Designing an antibody against an archaeal molybdopterin synthase sulfur carrier subunit

A surface rich in lysine poses an awkward chemical problem. Each lysine offers a charged tip on a flexible, greasy stem, and a binder must repay the cost of displacing water and holding that side chain still. The site on this archaeal molybdopterin synthase sulfur carrier subunit set a lysine-rich strand and loop beside a helix bearing acidic and hydrophobic residues. All structures and effects on binding below came from computer prediction, not measurement.

Target sequence: MNIKIRAFGRYKDLMGKSEIKIKLKKGKTIWDVIDLLTEKYPILEKEKRFIIVSRNHTYASLETKLQDGDVITIFPPIVSGG

Starting antibody Fv: VH: EVQLVESGGGLVQPGGSLRLSCAASEFFSSHNDMSWVRQAPGKGLEWVSVIDSDGNTYYADSVKGRFTISRDNSKNTLYLQMNSLRAEDTGVYYCAREPAISLKYWGQGTLVTVSS VL: DIQMTQSPSSLSASVGDRVTITCQASQDDDDNINWYQQKPGKAPKLLIFDTDNLQTGVPSRFSASGSGTDFTFTISSLQPEDIATYYCHQNGDDSWTFGQGTRLEIK

The two are predicted to dock like this:
């Protein structure tokens, strides 16, 4: 199952890329995408619980099952005072 | 820190049965795949079985129909029921946890010996 | 099932040498290739996941690359503590296969 991941805001800078492709087994969820990203980019580990995710331009829960060709976008939460 | 501890290994006769357990020291997410990997004495690693987060099970051809993998997430425990054991099933059995696509966490293994 | 063929089966090298191990998949269905180190009497340890990603805490002298069916694992400057057996591992939808292993020794 091929998934495209797009990074937004500071996540693009932390990853050094705006887009990557990954392969995951059938039956995997957005949670598995976040796990893989924090393994690939350990600097994101502190962000793990705060990452906002959309699937194909719609906000999605971590339990959402992936389909081949899905585009997952990650972006940071808006932080007041900053 | 994640620790995995296998138990239930021992000496068993061909055709016999044995149940392996793997206990996790920390609460773990049901989102992780869990695997059994074995290693015959002096030989390489051989994948045996995996159970995914939905409870789907997969087996190597060499054990299909004889082995059953299961998990109890409320007890943080993985099981392998081994039936119709053969001499070639002899080896160290590791449980391993797969957070995404790799076997990141491994136990120390439990020895299964199938011999007359 | 996908077969994973490692080369060489054993290797002897000197401290400071560059060591290269290759792994070939029988089919181009999956590029989720992982690399493990196993020392005698110990469980395997994950070194590299998803073809080229270094696991946290693993020294930078370890690296890997590859695509399609051909994958390469490299130790840039061999150290005495790198004596072990190394395994490649394919993790796919319907197959989980290890290579047969490469035993690495110091001359």

Numbering runs sequentially along each chain. Antibody residues carry HC or LC for heavy or light chain, and unprefixed residues belong to the target. Each round mutated the incumbent, the best design so far.

Round 1 tried HC I101Y + LC N91H + LC D93K. The isoleucine had rested against L24 and L36, the asparagine had hydrogen-bonded to K25, and the aspartate to the K26 backbone. The variant was predicted to bind less tightly than the incumbent and was dropped. No reliable pose emerged, but extra bulk and a positive charge among lysines were plausible liabilities.

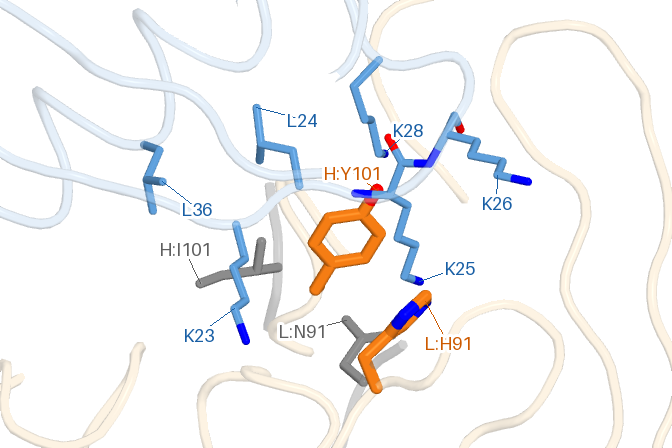
HC I101Y and LC N91H near L24, K25 and L36, with the variant laid onto the earlier pose, old side chains gray, new ones orange and target residues blue. Dashes in these pictures mark polar contacts in a single prediction; a bond that most other predictions lack is treated as absent in the text.

Round 2 made LC F49W + LC D50N + LC D93E. The framework phenylalanine had lain against L36, E39 and K40, while LC D50 formed a salt bridge with K40 and LC D93 held K26. This binder had a worse predicted grip and was set aside. Its placement was uncertain, though an uncharged asparagine could not have preserved the salt bridge.

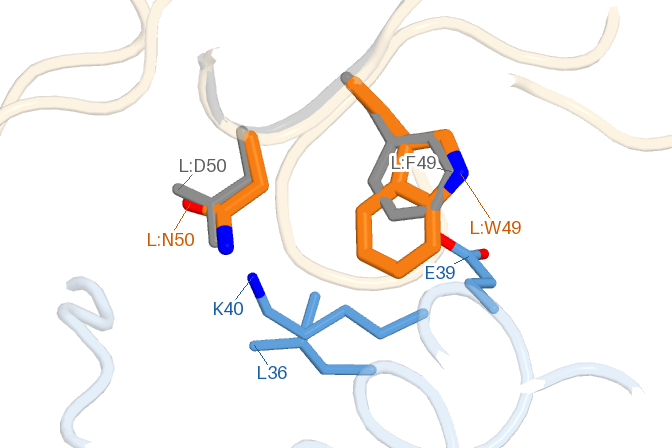
LC F49W and LC D50N near L36, E39 and K40, with the variant laid onto the earlier pose.

Round 3 combined HC H31Q + LC N53L + LC N91Q. The histidine had leaned on W31, LC N53 had grazed K40, and LC N91 had bonded to K25. My guess from the prediction was that these weakened binding, so the incumbent stayed. Without a trustworthy pose, no single mutation could be blamed.

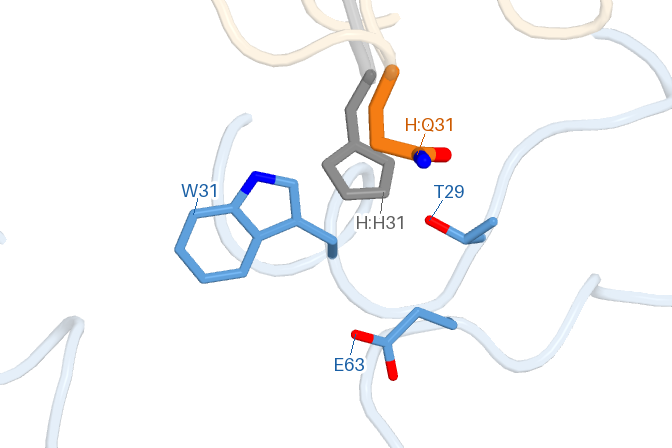
HC H31Q with T29, W31 and E63.

Round 4 introduced LC F49Y + LC T56M + LC D93W, changing the ring over the helix, a threonine just reaching P42, and the aspartate at K26. In the prediction the binder appeared to bind less tightly, and it was discarded. Its position was unresolved, leaving crowding by the larger side chains only a possibility.

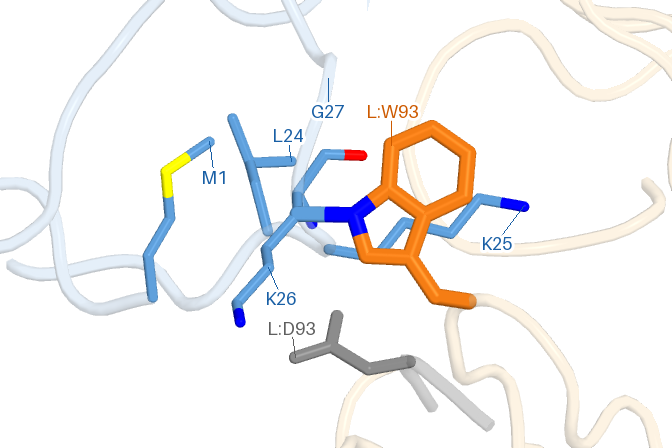
LC D93W beside K25, K26 and G27.

Round 5 tested LC D29Y + LC G92L, whose original residues had only brushed K23 and K25, respectively. By the computation, this variant may well have bound as tightly as the incumbent, which remained. The tyrosine found no lasting partner, the leucine settled against K23, and LC D93 lost its hydrogen bond to the K26 backbone. Gain and loss perhaps cancelled.

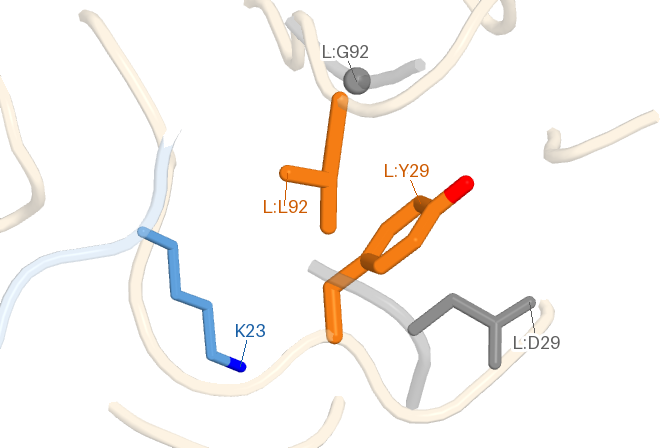
LC G92L and LC D29Y near K23.

Round 6 made HC D54S + HC K104R. The aspartate had paired with K65, and the lysine had scarcely reached E39. The predicted grip was about the same, and neither mutation was kept. Serine hydrogen-bonded to K65, while arginine lay against E39 and formed a salt bridge. One ion pair may simply have replaced another.

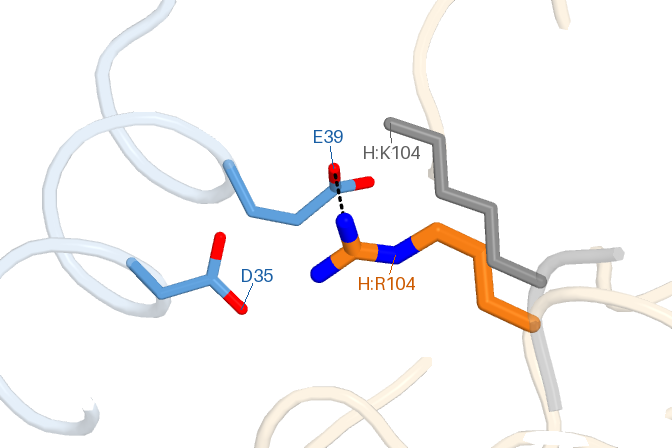
HC K104R with D35 and E39.

Round 7 tried LC D30S + LC N53S, at positions in glancing contact with K23 and K40, respectively. I read the prediction as stronger binding, and this variant became the incumbent. LC S30 nestled against K23, and LC S53 hydrogen-bonded to K40. The small side chains probably fitted these lysines more closely, although their contributions could not be separated.

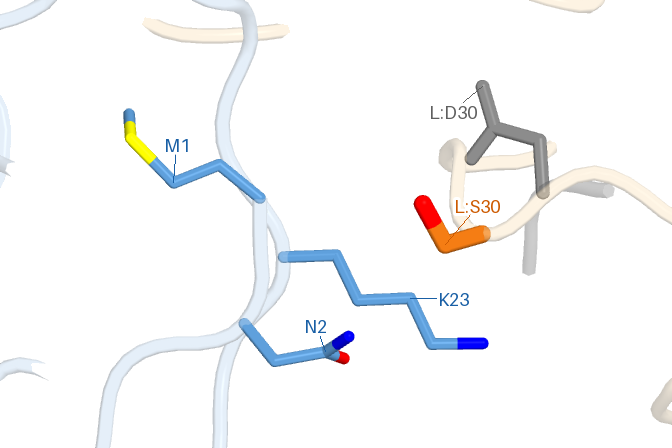
LC D30S near M1, N2 and K23.

Round 8 brought LC D50N + LC G92W + LC D93W, replacing the acid paired with K40, a glycine skimming K25, and the aspartate holding K26. The binder appeared, in the model, to bind far less tightly and was rejected. No dependable pose was found. Removing acids while forcing adjacent tryptophans against a lysine loop could have spoiled both charge and shape.

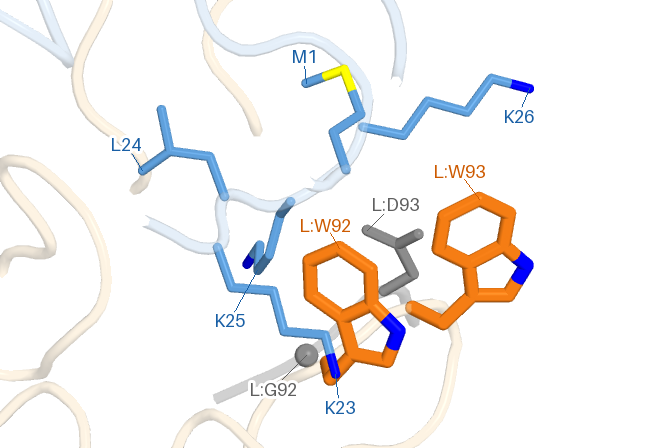
LC D93W and LC G92W near K23, K25 and K26.

Round 9 made HC P99V + HC I101V in the third heavy-chain loop. The proline had hardly touched D32 and D35, and the isoleucine had contacted L24 and L36. This variant was predicted to bind far more tightly and took over as incumbent. HC V99 pressed against D35 and E39, while HC V101 kept L36. HC E98 gained a salt bridge with K28 and HC A100 reached D35, though LC W96 eased off K25. Removing proline's constraint and trimming the isoleucine probably let the loop seat better on the helix.

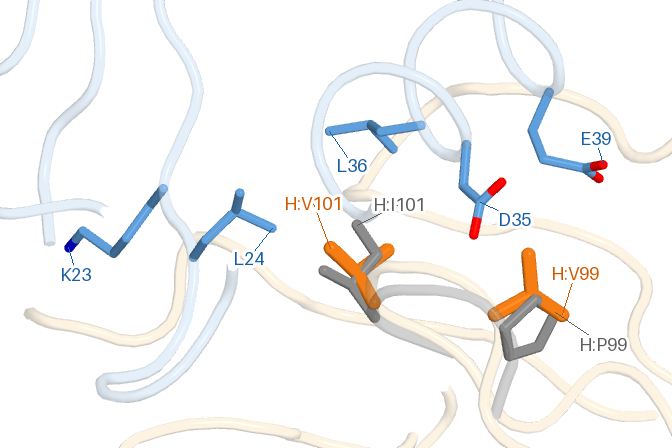
HC I101V and HC P99V with L24, D35, L36 and E39.

Round 10 tested LC F49L + LC S53P. The ring had spanned L36, E39 and K40, and the serine had bonded to K40. The computed grip was far worse, so the incumbent stood. Leucine retained L36 and E39 but missed K40, proline made no stable contact, and LC D50 no longer lay against K40. HC A100 lost its backbone hydrogen bond to K28, and HC V101 left L36. Loosening the hold on K40 seemingly unsettled the heavy chain too.

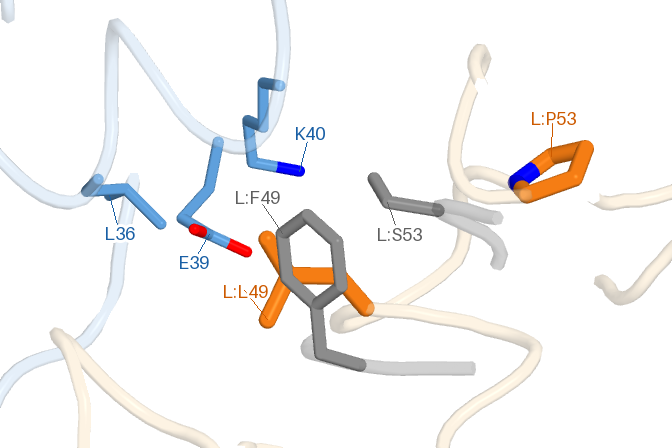
LC F49L and LC S53P with L36, E39 and K40.

Round 11 tried HC N32K + HC A100K. The asparagine had grazed D35, while the alanine sat against D35 and L36 and bonded to K28 through backbone. My guess from the model was greatly weakened binding, and the pair was dropped. No credible pose resulted. Despite the nearby acids, lysine may have been too long for the alanine's niche, or repelled by K28.

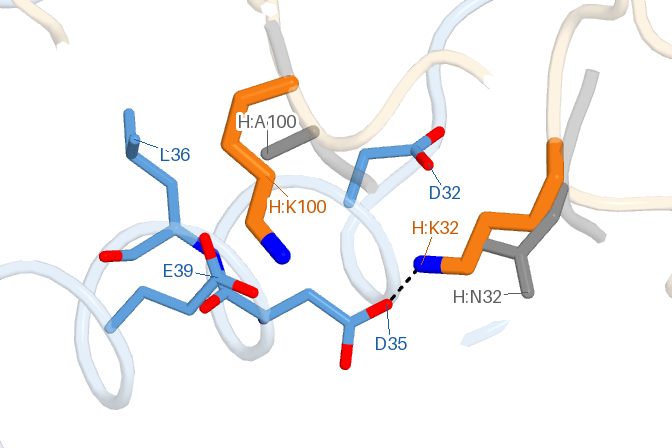
HC A100K and HC N32K near D32, D35, L36 and E39.

Round 12 made HC V99G + HC A100Q + HC V101W, replacing the compact stretch covering D35, L36 and E39. The binder appeared to bind far less tightly in the prediction and was not kept. Glutamine hydrogen-bonded to D32, D35 and E39, and tryptophan still met L36, but glycine only skimmed E39. HC H31 lost its hydrogen bond to D35, HC E98 its salt bridge with K28, and HC K104 its close contact with E39. The new bonds apparently could not repay the disruption around them.

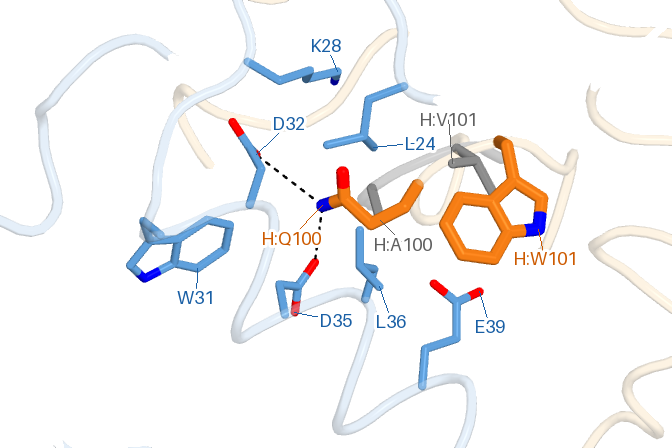
HC A100Q and HC V101W with K28, D32, D35, L36 and E39.

Round 13 combined LC D29T + LC S30D + LC D31F, undoing an earlier mutation. In the incumbent, LC D29 and LC S30 now touched K23 only lightly, while LC D31 lay against it. Going by the computation, this variant may well have bound more tightly, and it became the incumbent. Threonine had no steady partner, the restored aspartate formed a salt bridge with K23, and phenylalanine rested on K25. A ring against a lysine stem, with an acid alongside, plausibly suited this surface better than a row of polar residues.

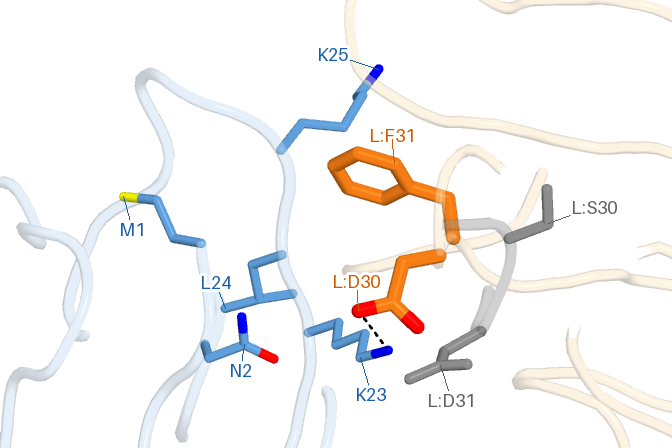
LC D31F and LC S30D with K23, L24 and K25.

Round 14 tested HC S29K + LC D93W. The serine had brushed W31, and the aspartate had held K26 and its backbone. The predicted grip worsened, and the incumbent stayed. The new lysine sat near the like charge of K48, while tryptophan traded K26 for K25 and LC F31 lost its contact there. Repulsion and competition between the rings were both reasonable explanations.

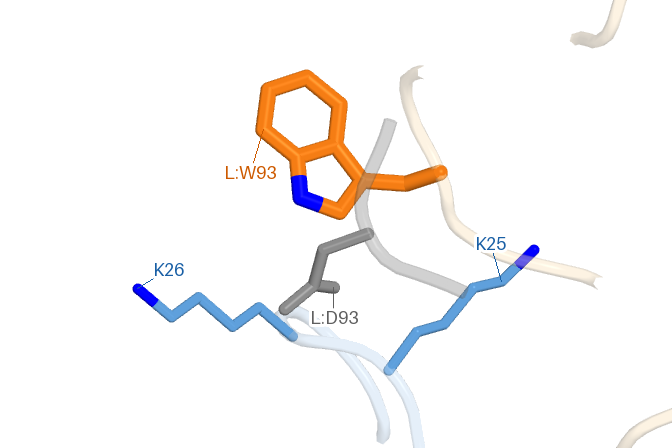
LC D93W near K25 and K26, with the old binder laid onto the new pose.

Round 15 made HC D33E + HC E98S + LC N32D. Both heavy-chain acids had formed salt bridges with K25 and K28, whereas the asparagine had no regular partner. I took the prediction to mean much weaker binding, and the variant was discarded. HC E33 kept its bridges, but serine engaged nothing consistently and LC D32 merely grazed K23. HC V101 also slipped from L36, and LC D30 from K23. Losing HC E98 was the likeliest cause, with an acid added elsewhere apparently no substitute.

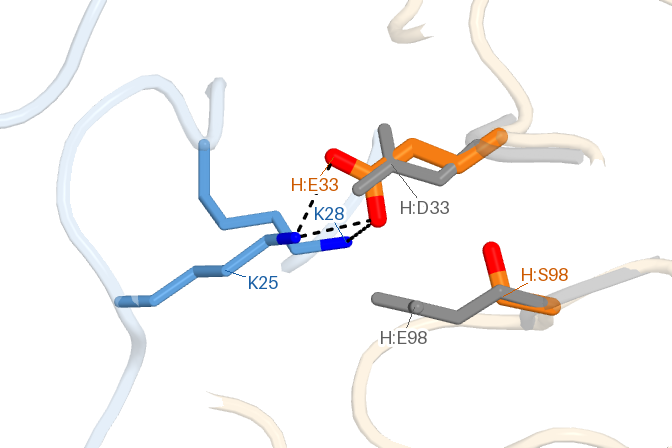
HC D33E and HC E98S with K25 and K28.

Round 16 tried HC M34L + LC N32P + LC W96Q. The methionine and asparagine had no stable target contact, and the tryptophan only skimmed K25. In the model this binder appeared to bind more tightly, and it replaced the incumbent. Leucine stayed away from the target, proline grazed K23, and glutamine grazed K25, which explained little. Elsewhere HC Y58 met K26, LC T29 gained a backbone hydrogen bond with K23, and LC D50 shifted its packing from K40 to L36, while LC D30 lost its salt bridge. The benefit was probably indirect, through loop positioning.

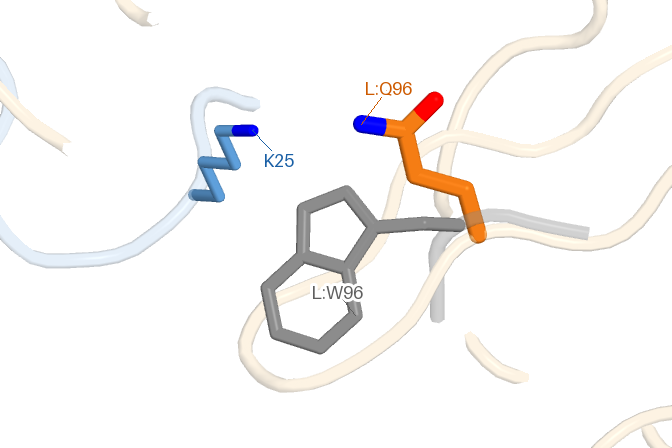
LC W96Q beside K25.

Round 17 combined LC S53G + LC D93N + LC D94P. The serine had bonded to K40, LC D93 had contacted K25 and K26, and LC D94 had formed a salt bridge with K26. This variant was predicted to bind far less tightly and was rejected. Asparagine preserved the bond to the K26 backbone, but glycine and proline made no lasting contacts. HC Y58 left K26, HC V99 left E39, and LC D30 left K23. Stripping partners from lysines on both sides of the site likely loosened the whole interface.

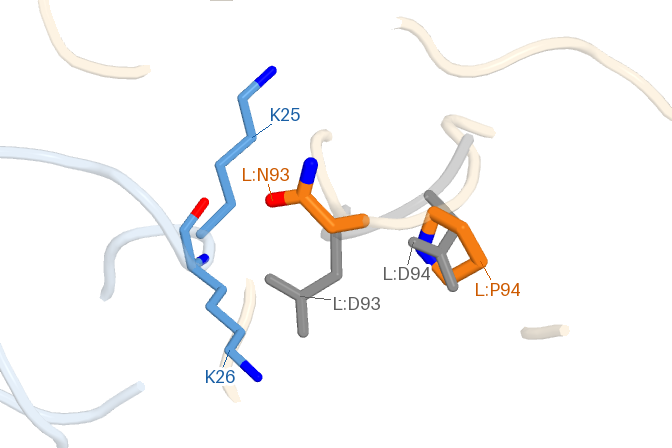
LC D93N and LC D94P with K25 and K26.

The best design was therefore the round 16 variant, carrying HC M34L + HC P99V + HC I101V + LC D29T + LC D31F + LC N32P + LC N53S + LC W96Q. Its interface was modelled with confidence, and its predicted binding was far better than at the start.

Final sequence: VH: EVQLVESGGGLVQPGGSLRLSCAASEFFSSHNDLSWVRQAPGKGLEWVSVIDSDGNTYYADSVKGRFTISRDNSKNTLYLQMNSLRAEDTGVYYCAREVAVSLKYWGQGTLVTVSS VL: DIQMTQSPSSLSASVGDRVTITCQASQDTDFPINWYQQKPGKAPKLLIFDTDSLQTGVPSRFSASGSGTDFTFTISSLQPEDIATYYCHQNGDDSQTFGQGTRLEIK

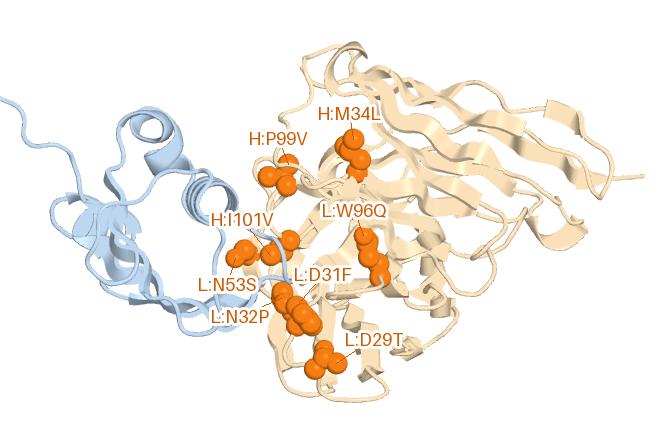
The whole final complex, with the target pale blue, the binder pale orange and side chains differing from the start as orange spheres.

The predictions favored a binder that met both parts of each lysine. Acids at HC D33 and HC E98 paired with K25 and K28, LC D94 with K26, and LC D50 with K40, while LC N91, LC D93 and LC S53 supplied hydrogen bonds. Rings at LC F31 and HC Y58 lay against K23, K25 and K26, and LC F49 spanned L36, E39 and K40. Against the helix, the predictions favored compact hydrophobic residues at HC V99, HC A100 and HC V101, flanked by HC H31 at W31 and HC K104 at E39. The salt bridge to K65 seemed more negotiable.

Because mutations always came in groups, these preferences remained inferences. On that basis, the things to avoid were new positive charges near target lysines, bulky residues at HC A100, HC V101 or LC D93, and any change that took away the partners of K25, K26, K28 or K40.